Mutating an antibody Fv against a RidA family protein

The surface that this antibody Fv covered on its target, a RidA family protein, joined an N-terminal strand and loop to an alanine-rich helix, with charged residues and the C-terminal tail along one edge. All structures and binding outcomes here were predicted from models of the interface, and none was measured.

Target sequence: MKALAPQSIAAPFGHYSHGIAAGPVVVTSGQLALCPDGSIPEGVEAQADFVFAALRAILAEDGLDFSDVLRFSSFVTRREDMKGYMAARDRACAGLAVKPASTLMIVSGFTRPEFLVEIEALALRRG

Starting design: VH: QVQLQQSGAELARPGASVKLSCKASGYTFTGYNINWVKQRTGQGLEWIGEIRPRDGDTYYNEKFKGKATLTADKSSSTAYMQLSSLTSEDSAVYFCTRSHFSIKKFAFITDYWGQGTLVTVSA VL: QAVVTQESALTTSPGETVTLTCRSSTGLRKLIPFLNWVQEKPDHLFTGLIGGPDYRHPGVPARFSGSLIGDKAALTITGAQTEDEAIYFCALRRRGHWVFGGGTKLTVL

Predicted starting complex, target first:
């Protein structure tokens, strides 16, 4: 197993890895929109764009991109934020020949009330 | 203003060890990886390994496992490479270079290089 | 493991456009974001030129550009100058490992 720990994003909040590569499987932890300087983008769409960028950085540590993603699992805290999340997801996936599987759920919250969205990825190493 | 300043030339006997340094300045050391590269006279480049200063994790070219050991000191913004059990095959110029994944450019980039450290192994 | 291949030598003249290529035995299609072009000038002066498909590093002259041509990465020098005489390496990162091509010696006559 190899930890995927891009230095371009904020360190994990504790004793976990941003990503793990093992055999054909790559998984990420759920990503929240915490900038390296400690700030949090305003609004669900800006946060989702940030989180998708963080997921790209994690996958890139193993030479992967979103064409290798089998599933995005995504969580928002408010029903009215589904449209903003979907706009960001659609941009992130726009160039993909095959779009990943998707789960979107509404949850009661994350580690801080400012976080409006969390996204994780399951990906497949090929070759 | 980004600089990678490498330590001075090393003259060593077979079987000894040397420890080379690469001091970084002009950027946040823990935000970038450091790579080490070997160049023998008139030859191309061989990648030795990469270190992530934030957590100390490393990747090695299999050819250099057991030969090279990479470490980093966050407090001094300095990366190190120790070469052990030196032979004449280790005589070369060794470079450090920084690399990182640029989210904005969506690219893994190696941009700044140190000036090189000459290691000469002679009996 | 990937083998990165470059022309061994090319010759051009001042003012001309020259294109250097780089290919990988495992293909470059998804690997372009992990490919870099590096210049070596005399006395071991190494400078990063291009990262990913076309990101030119600050301070690199505009005559240097990167692109993808078929299954190869390309470095193009538009209007070559005598100071562009150098050795040019492509470097590919995959799964934490870097592989360098053999380098292309560019002569500008």
């Amino acid at each position: 197993m190899k930890a995927l720990a891009p230095q371009s994003i904020a360190a994990p909040f504790g004793h976990y890895s941003h990503g793990i590569a093992a055999g054909p499987v790559v998984v990420t932890s759920g990503q929240l929109a915490l900038c390296p300087d400690g700030s949090i983008p305003e609004g669900v769409e800006a946060q989702a764009d940030f989180v998708f960028a963080a997921l790209r950085a994690i996958l890139a540590e193993d030479g992967l991109d979103f064409s290798d993603v089998l599933r995005f699992s995504s969580f928002v805290t408010r029903r009215e934020d589904m449209k903003g999340y979907m706009a960001a997801r659609d941009r992130a996936c726009a160039g993909l020949a095959v779009k990943p599987a998707s789960t979107l759920m509404i949850v009661s919250g994350f580690t801080r009330p400012e976080f409006l969205v969390e996204i994780e990825a399951l990906a497949l190493r090929r070759g | 203003q980004v600089q990678l300043q490498q330590s001075g030339a090393e003259l060593a006997r077979p079987g000894a060890s040397v420890k080379l340094s690469c001091k970084a300045s002009g950027y946040t050391f823990t935000g970038y990886n450091i790579n080490w590269v070997k160049q023998r006279t008139g030859q191309g480049l061989e990648w030795i390994g990469e270190i992530r200063p934030r957590d100390g994790d490393t990747y090695y070219n299999e050819k250099f496992k057991g030969k090279a050991t990479l470490t980093a000191d966050k407090s001094s913004s300095t990366a190190y490479m120790q070469l052990s059990s030196l032979t004449s095959e280790d005589s070369a110029v060794y470079f450090c270079t920084r690399s990182h994944f640029s989210i904005k450019k969506f690219a893994f980039i190696t941009d700044y290089w140190g000036q090189g450290t000459l290691v000469t192994v002679s009996a | 493991q990937a083998v990165v291949t470059q022309e061994s030598a090319l010759t051009t003249s001042p003012g001309e456009t020259v294109t250097l290529t780089c290919r990988s035995s495992t293909g470059l299609r998804k690997l372009i974001p992990f490919l870099n072009w590096v210049q070596e000038k005399p006395d071991h002066l190494f400078t990063g030129l291009i990262g990913g498909p076309d990101y030119r590093h600050p301070g690199v002259p505009a005559r240097f550009s990167g692109s993808l041509i078929g299954d190869k990465a390309a470095l193009t020098i538009t209007g070559a100058q005598t100071e562009d005489e150098a050795i040019y390496f492509c470097a590919l990162r995959r799964r934490g490992h870097w592989v360098f091509g053999g380098g292309t010696k560019l002569t500008v006559l």

Numbering ran sequentially along each chain; binder residues carry a VH or VL label, and unlabelled residues belong to the target. Each round mutated the incumbent, the best design up to that point.

Round 1 combined VH R54S, VH D55S, VH I103M and VL R94H. VH R54 had hydrogen-bonded to the backbone of Q7 and I9, and VH I103 had rested against S8 and A57, while the other two residues only grazed the target. With these mutations, predicted affinity fell sharply. No reliable pose emerged, and although losing the arginine's hold on the loop was a plausible cause, no single mutation could be blamed.

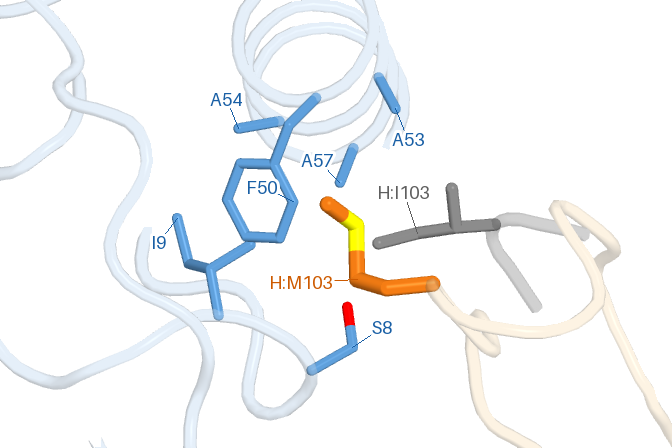
VH I103M is shown with the old side chain in gray, the new one in orange, and target residues including S8, I9 and A57 in blue. These views use one predicted model apiece and draw its polar contacts as dashes; some don't hold up in repeat predictions, and the text doesn't count them.

Round 2 tried VH R52H alone, replacing a CDR-H2 arginine that lay against A5 and Q7. As a result, computed affinity dropped steeply. The binder could not be placed with confidence, so there were no new contacts to explain the loss.

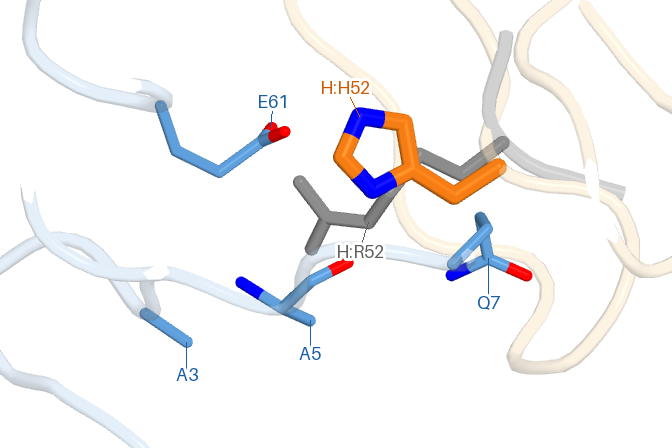
VH R52H is shown with target A3, A5, Q7 and E61.

Round 3 brought together VH P53T, VH D55M, VH F106W and VL R93Y. The first two positions had only brushed the N-terminal loop, VH F106 had leaned on R56, and VL R93 had held E61 by a salt bridge and a hydrogen bond to its backbone. The set left a much weaker predicted binder, with no dependable pose. Tyrosine could not keep the salt bridge and tryptophan may have been too bulky, but the effects were not separated.

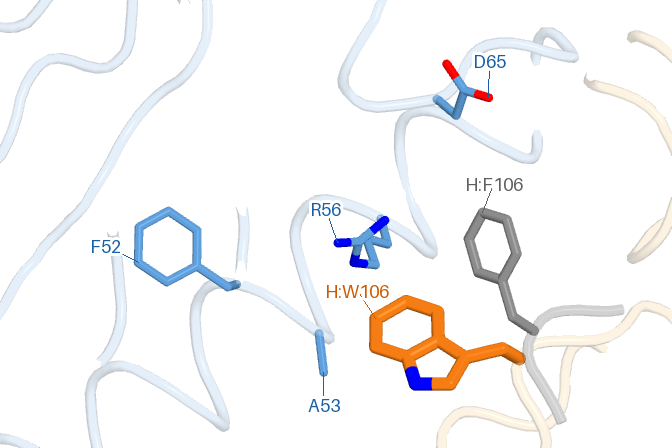
VH F106W is shown with target F52, A53, R56 and D65.

Round 4 made VH I103L, shifting the branch point of the CDR-H3 side chain that met S8 and A57. When it was applied, modelled binding stayed about flat, and the starting design remained the incumbent. Leucine touched S8, I9 and A53. Elsewhere, VH R52 gained a hydrogen bond to the A3 backbone and VL K30 lost one to S67, suggesting a roughly even trade.

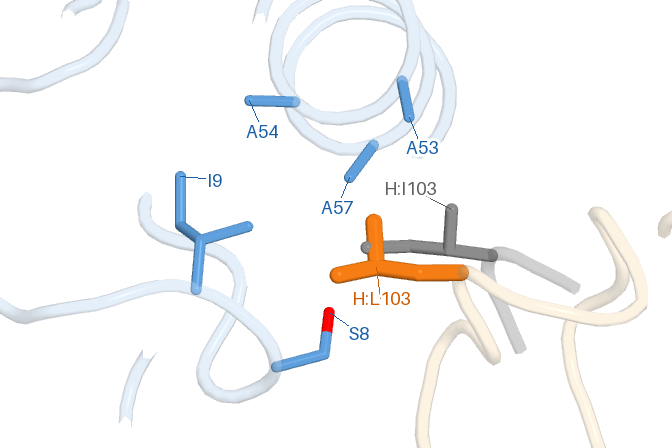
VH I103L is shown with target S8, I9, A53 and A57.

Round 5 combined VH R54S, VH I103V, VH F108L and VL R95I. VH R54 had gripped the loop, VH I103 had touched S8 and A57, VH F108 had covered E61, and VL R95 had reached D62, R125 and the G127 backbone. In this variant, affinity was expected to fall a long way. The pose was uncertain; every replacement was smaller, so contact may have thinned in several places at once.

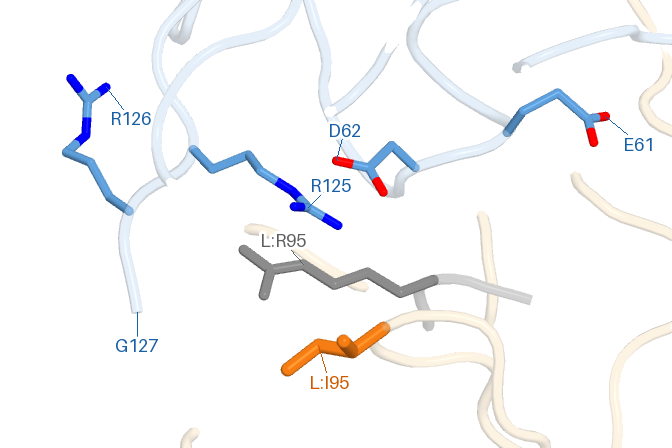
VL R95I, laid onto the earlier design's pose, is shown with target D62, R125 and G127.

Round 6 introduced VH F108K where the aromatic ring had rested on E61. The result was a large decrease in predicted affinity, with no trustworthy placement of the binder. Lysine could in principle pair with glutamate, but that possibility apparently did not make up for the ring's broad packing surface.

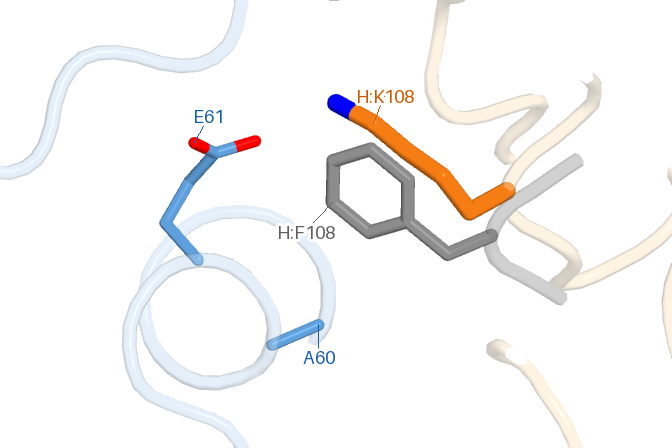
VH F108K is shown with target A60 and E61.

Round 7 tested VH F101V, at a phenylalanine that lay across A57 and A60 on the helix. The mutation left the Fv a far weaker binder in the model, and its pose was unresolved. Alanines offer a shallow, nonpolar surface, and valine was probably too short to cover it as the ring had.

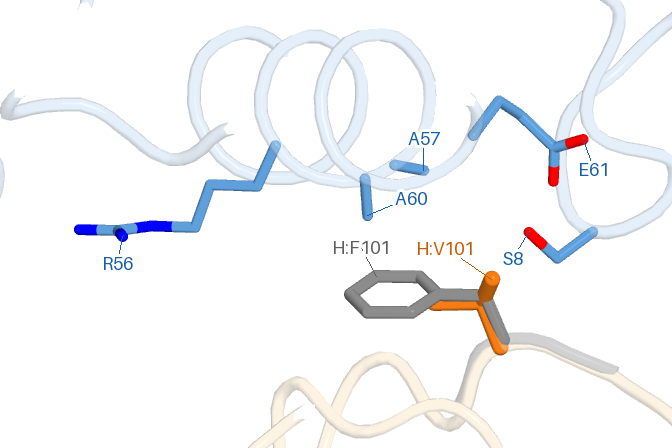
VH F101V, laid onto the earlier design's pose, is shown with target R56, A57 and A60.

Round 8 made VH D57H, at an aspartate that formed a salt bridge with K2. Once it was applied, predicted binding went down heavily. No convincing pose was found, but a mostly neutral histidine would have given up the charge pair, which may have helped to position the starting design.

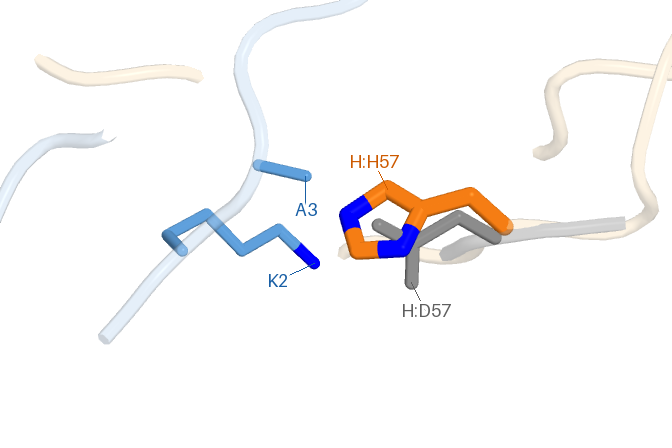
VH D57H, laid onto the earlier design's pose, is shown with target K2 and A3.

Round 9 combined VH R52H, VH I103L, VH F106L and VL R29E. VH R52 had contacted A5 and Q7, VH I103 had met S8 and A57, and VH F106 had lain on R56; VL R29 had no lasting contact. With this combination, predicted affinity increased, and all four mutations passed into a new incumbent.

VH L103 now reached I9, F50 and A53, VH L106 sat against A53 and R56, and VH F101 also met R56. VH H52 touched Q7 and hydrogen-bonded to the A5 backbone, while VL E29 still made no consistent contact. Hydrogen bonds formed from VH R54 to the P6 backbone and from VH D55 to Q7, as VH Y32 and VH N33 lost theirs to Q7 and VH R54 lost its bond to the Q7 backbone. Better nonpolar packing between loop and helix was a plausible reason, but no mutation could take the credit. Alone, VH R52H had been very costly and VH I103L neutral, so their effects seemed to depend on context.

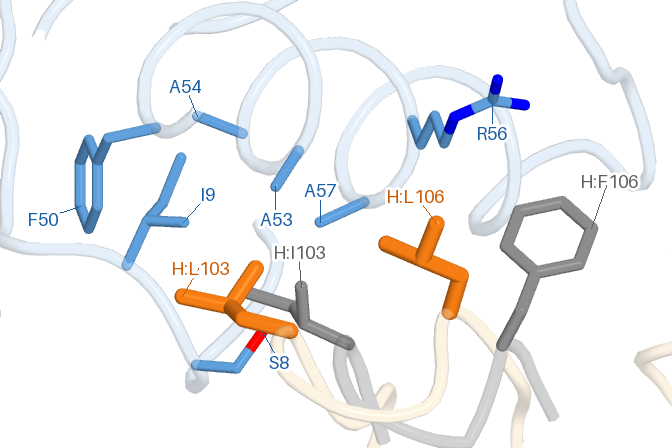
VH I103L and VH F106L are shown with target I9, F50, A53 and R56.

Round 10 tried VH H100Q, at a CDR-H3 histidine without any persistent target contact. As a result, computed affinity rose, and the mutation was carried forward. Glutamine settled against S8, which suggested that its flexible, polar side chain suited the edge of the loop better than the ring had.

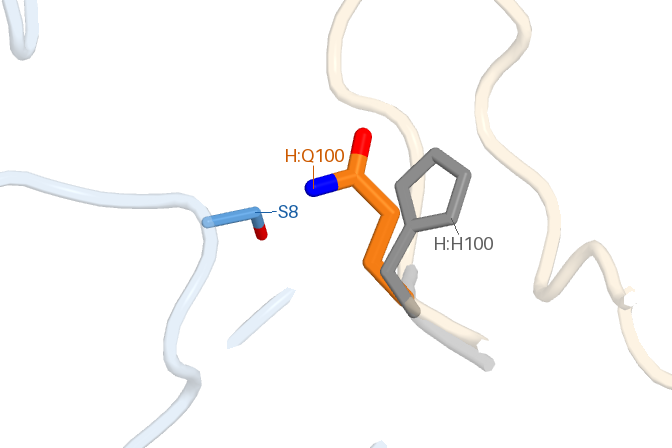
VH H100Q is shown with target S8.

Round 11 made VH G31D in CDR-H1, where glycine had only skimmed Q7 and S8. This left a much weaker predicted binder. Aspartate hardly engaged those residues either. VH Y59 gained contacts with K2 and A3, and VH R54 switched a hydrogen bond from the P6 backbone to that of Q7, but VH D55 lost its bond to Q7 and VH Q100 left S8. The added side chain and charge probably disturbed the fit around the loop.

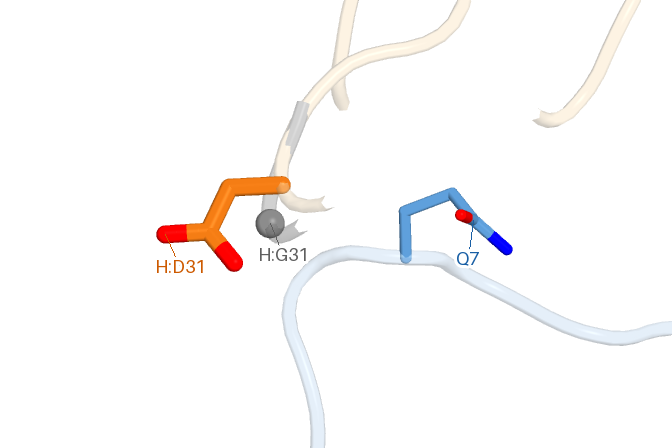
VH G31D is shown with target Q7.

Round 12 placed VH L103R at the leucine nestled against I9, F50 and A53. When it was applied, modelled binding fell sharply. Arginine hydrogen-bonded to the S8 backbone and touched I9, A53 and A57, but not F50. Despite new contacts from VH Y59 and VH F108, VH L106 came off the helix and VH F101 lost its backbone hydrogen bond to S8. A long, charged side chain seemed to fit this nonpolar patch only at its neighbours' expense.

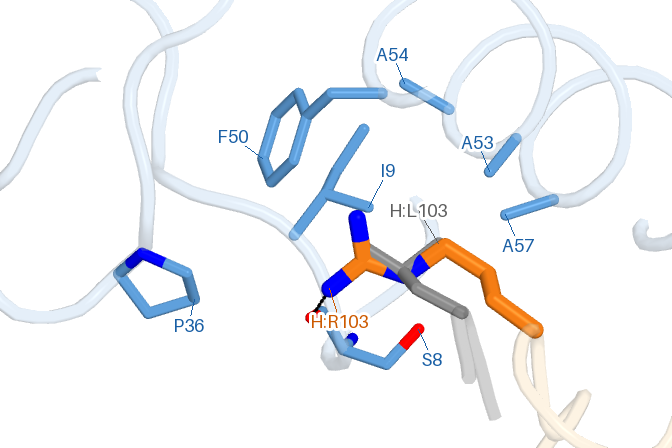
VH L103R is shown with target S8, I9, F50, A53 and A57.

Round 13 tested VL R95T, at a CDR-L3 arginine that lay against D62 and hydrogen-bonded to the backbone of R126 and G127. With threonine there, affinity was predicted to stay about the same, and the incumbent was retained. Threonine made only glancing contacts, but VL G96 gained a backbone-to-backbone hydrogen bond with E61, and VL K30 was no longer close to the like-charged R126. Those changes may have offset the lost hold on the tail.

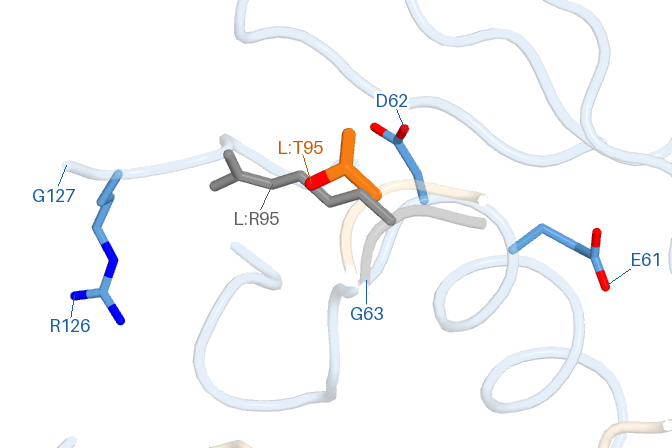
VL R95T is shown with target E61, D62, R126 and G127.

Round 14 combined VH Y32H, VH R54G, VH Y59H and VH L106S. The tyrosines had been marginal contacts, whereas VH R54 had hydrogen-bonded along P6, Q7 and I9, and VH L106 had covered A53 and R56. Computed affinity decreased greatly as a result, and the pose was unreliable. Stripping side chains from both the loop and helix contacts was a likely cause, though neither was tested alone.

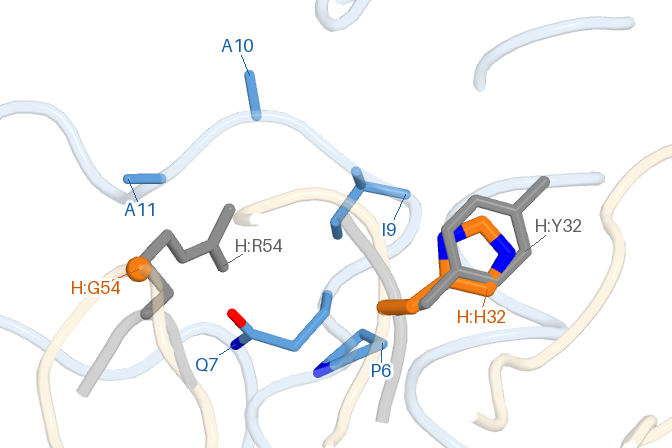
VH R54G and VH Y32H are shown with target P6, Q7, I9 and A11.

Round 15 made VH F101L, at a residue whose ring spanned R56, A57 and A60 and whose backbone bonded to S8. It left the design a far weaker predicted binder, without a credible pose. Leucine, like valine earlier, preserved nonpolar character, so the ring's size and flat shape probably mattered.

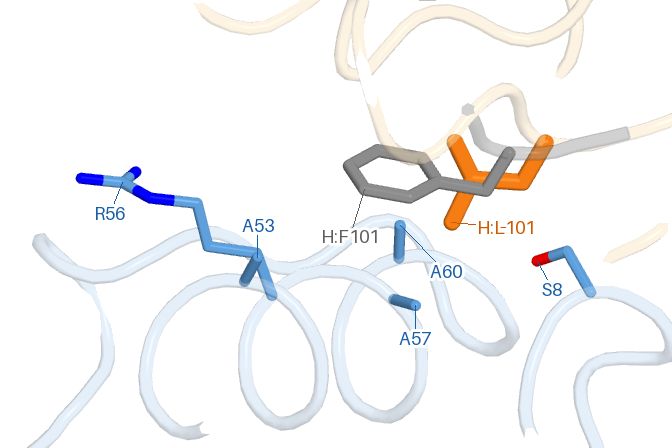
VH F101L is shown with target S8, R56, A57 and A60.

The best design overall was the incumbent from round 10, carrying VH R52H, VH H100Q, VH I103L, VH F106L and VL R29E. It was predicted to bind better than the start, with moderate confidence in the modelled interface.

Final design: VH: QVQLQQSGAELARPGASVKLSCKASGYTFTGYNINWVKQRTGQGLEWIGEIHPRDGDTYYNEKFKGKATLTADKSSSTAYMQLSSLTSEDSAVYFCTRSQFSLKKLAFITDYWGQGTLVTVSA VL: QAVVTQESALTTSPGETVTLTCRSSTGLEKLIPFLNWVQEKPDHLFTGLIGGPDYRHPGVPARFSGSLIGDKAALTITGAQTEDEAIYFCALRRRGHWVFGGGTKLTVL

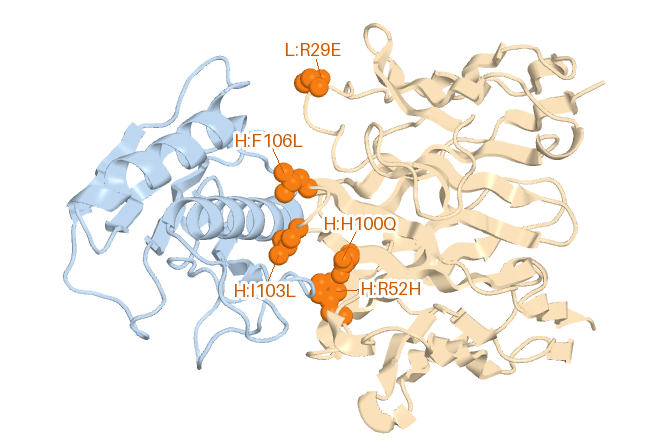
The whole final complex is shown with the target in pale blue, the binder in pale orange, and side chains that differ from the start as orange spheres.

On the target's helix, the predictions favored a nonpolar CDR-H3 face: phenylalanine at VH 101 over R56, A57 and A60, phenylalanine at VH 108 beside A60, and leucines at VH 103 and VH 106 covering I9, F50, A53 and R56, although the leucines were adopted only as part of a combination. On the N-terminal loop they favored polar partners, with VH R54 bonding to the backbone, VH D55 and VH H52 at Q7, and VH Q100 at S8. At the charged edge, VL K30 paired with D68, while VL 95 accepted either arginine or threonine.

The predictions argued against smaller aliphatic residues at VH 101, positive charge at VH 103 or VH 108, aspartate in place of VH G31 and, in the starting design, histidine alone at VH 52 or VH 57. Every variant lacking VH R54 also fared badly, though always alongside other mutations, so keeping that arginine on the loop was the choice they best supported.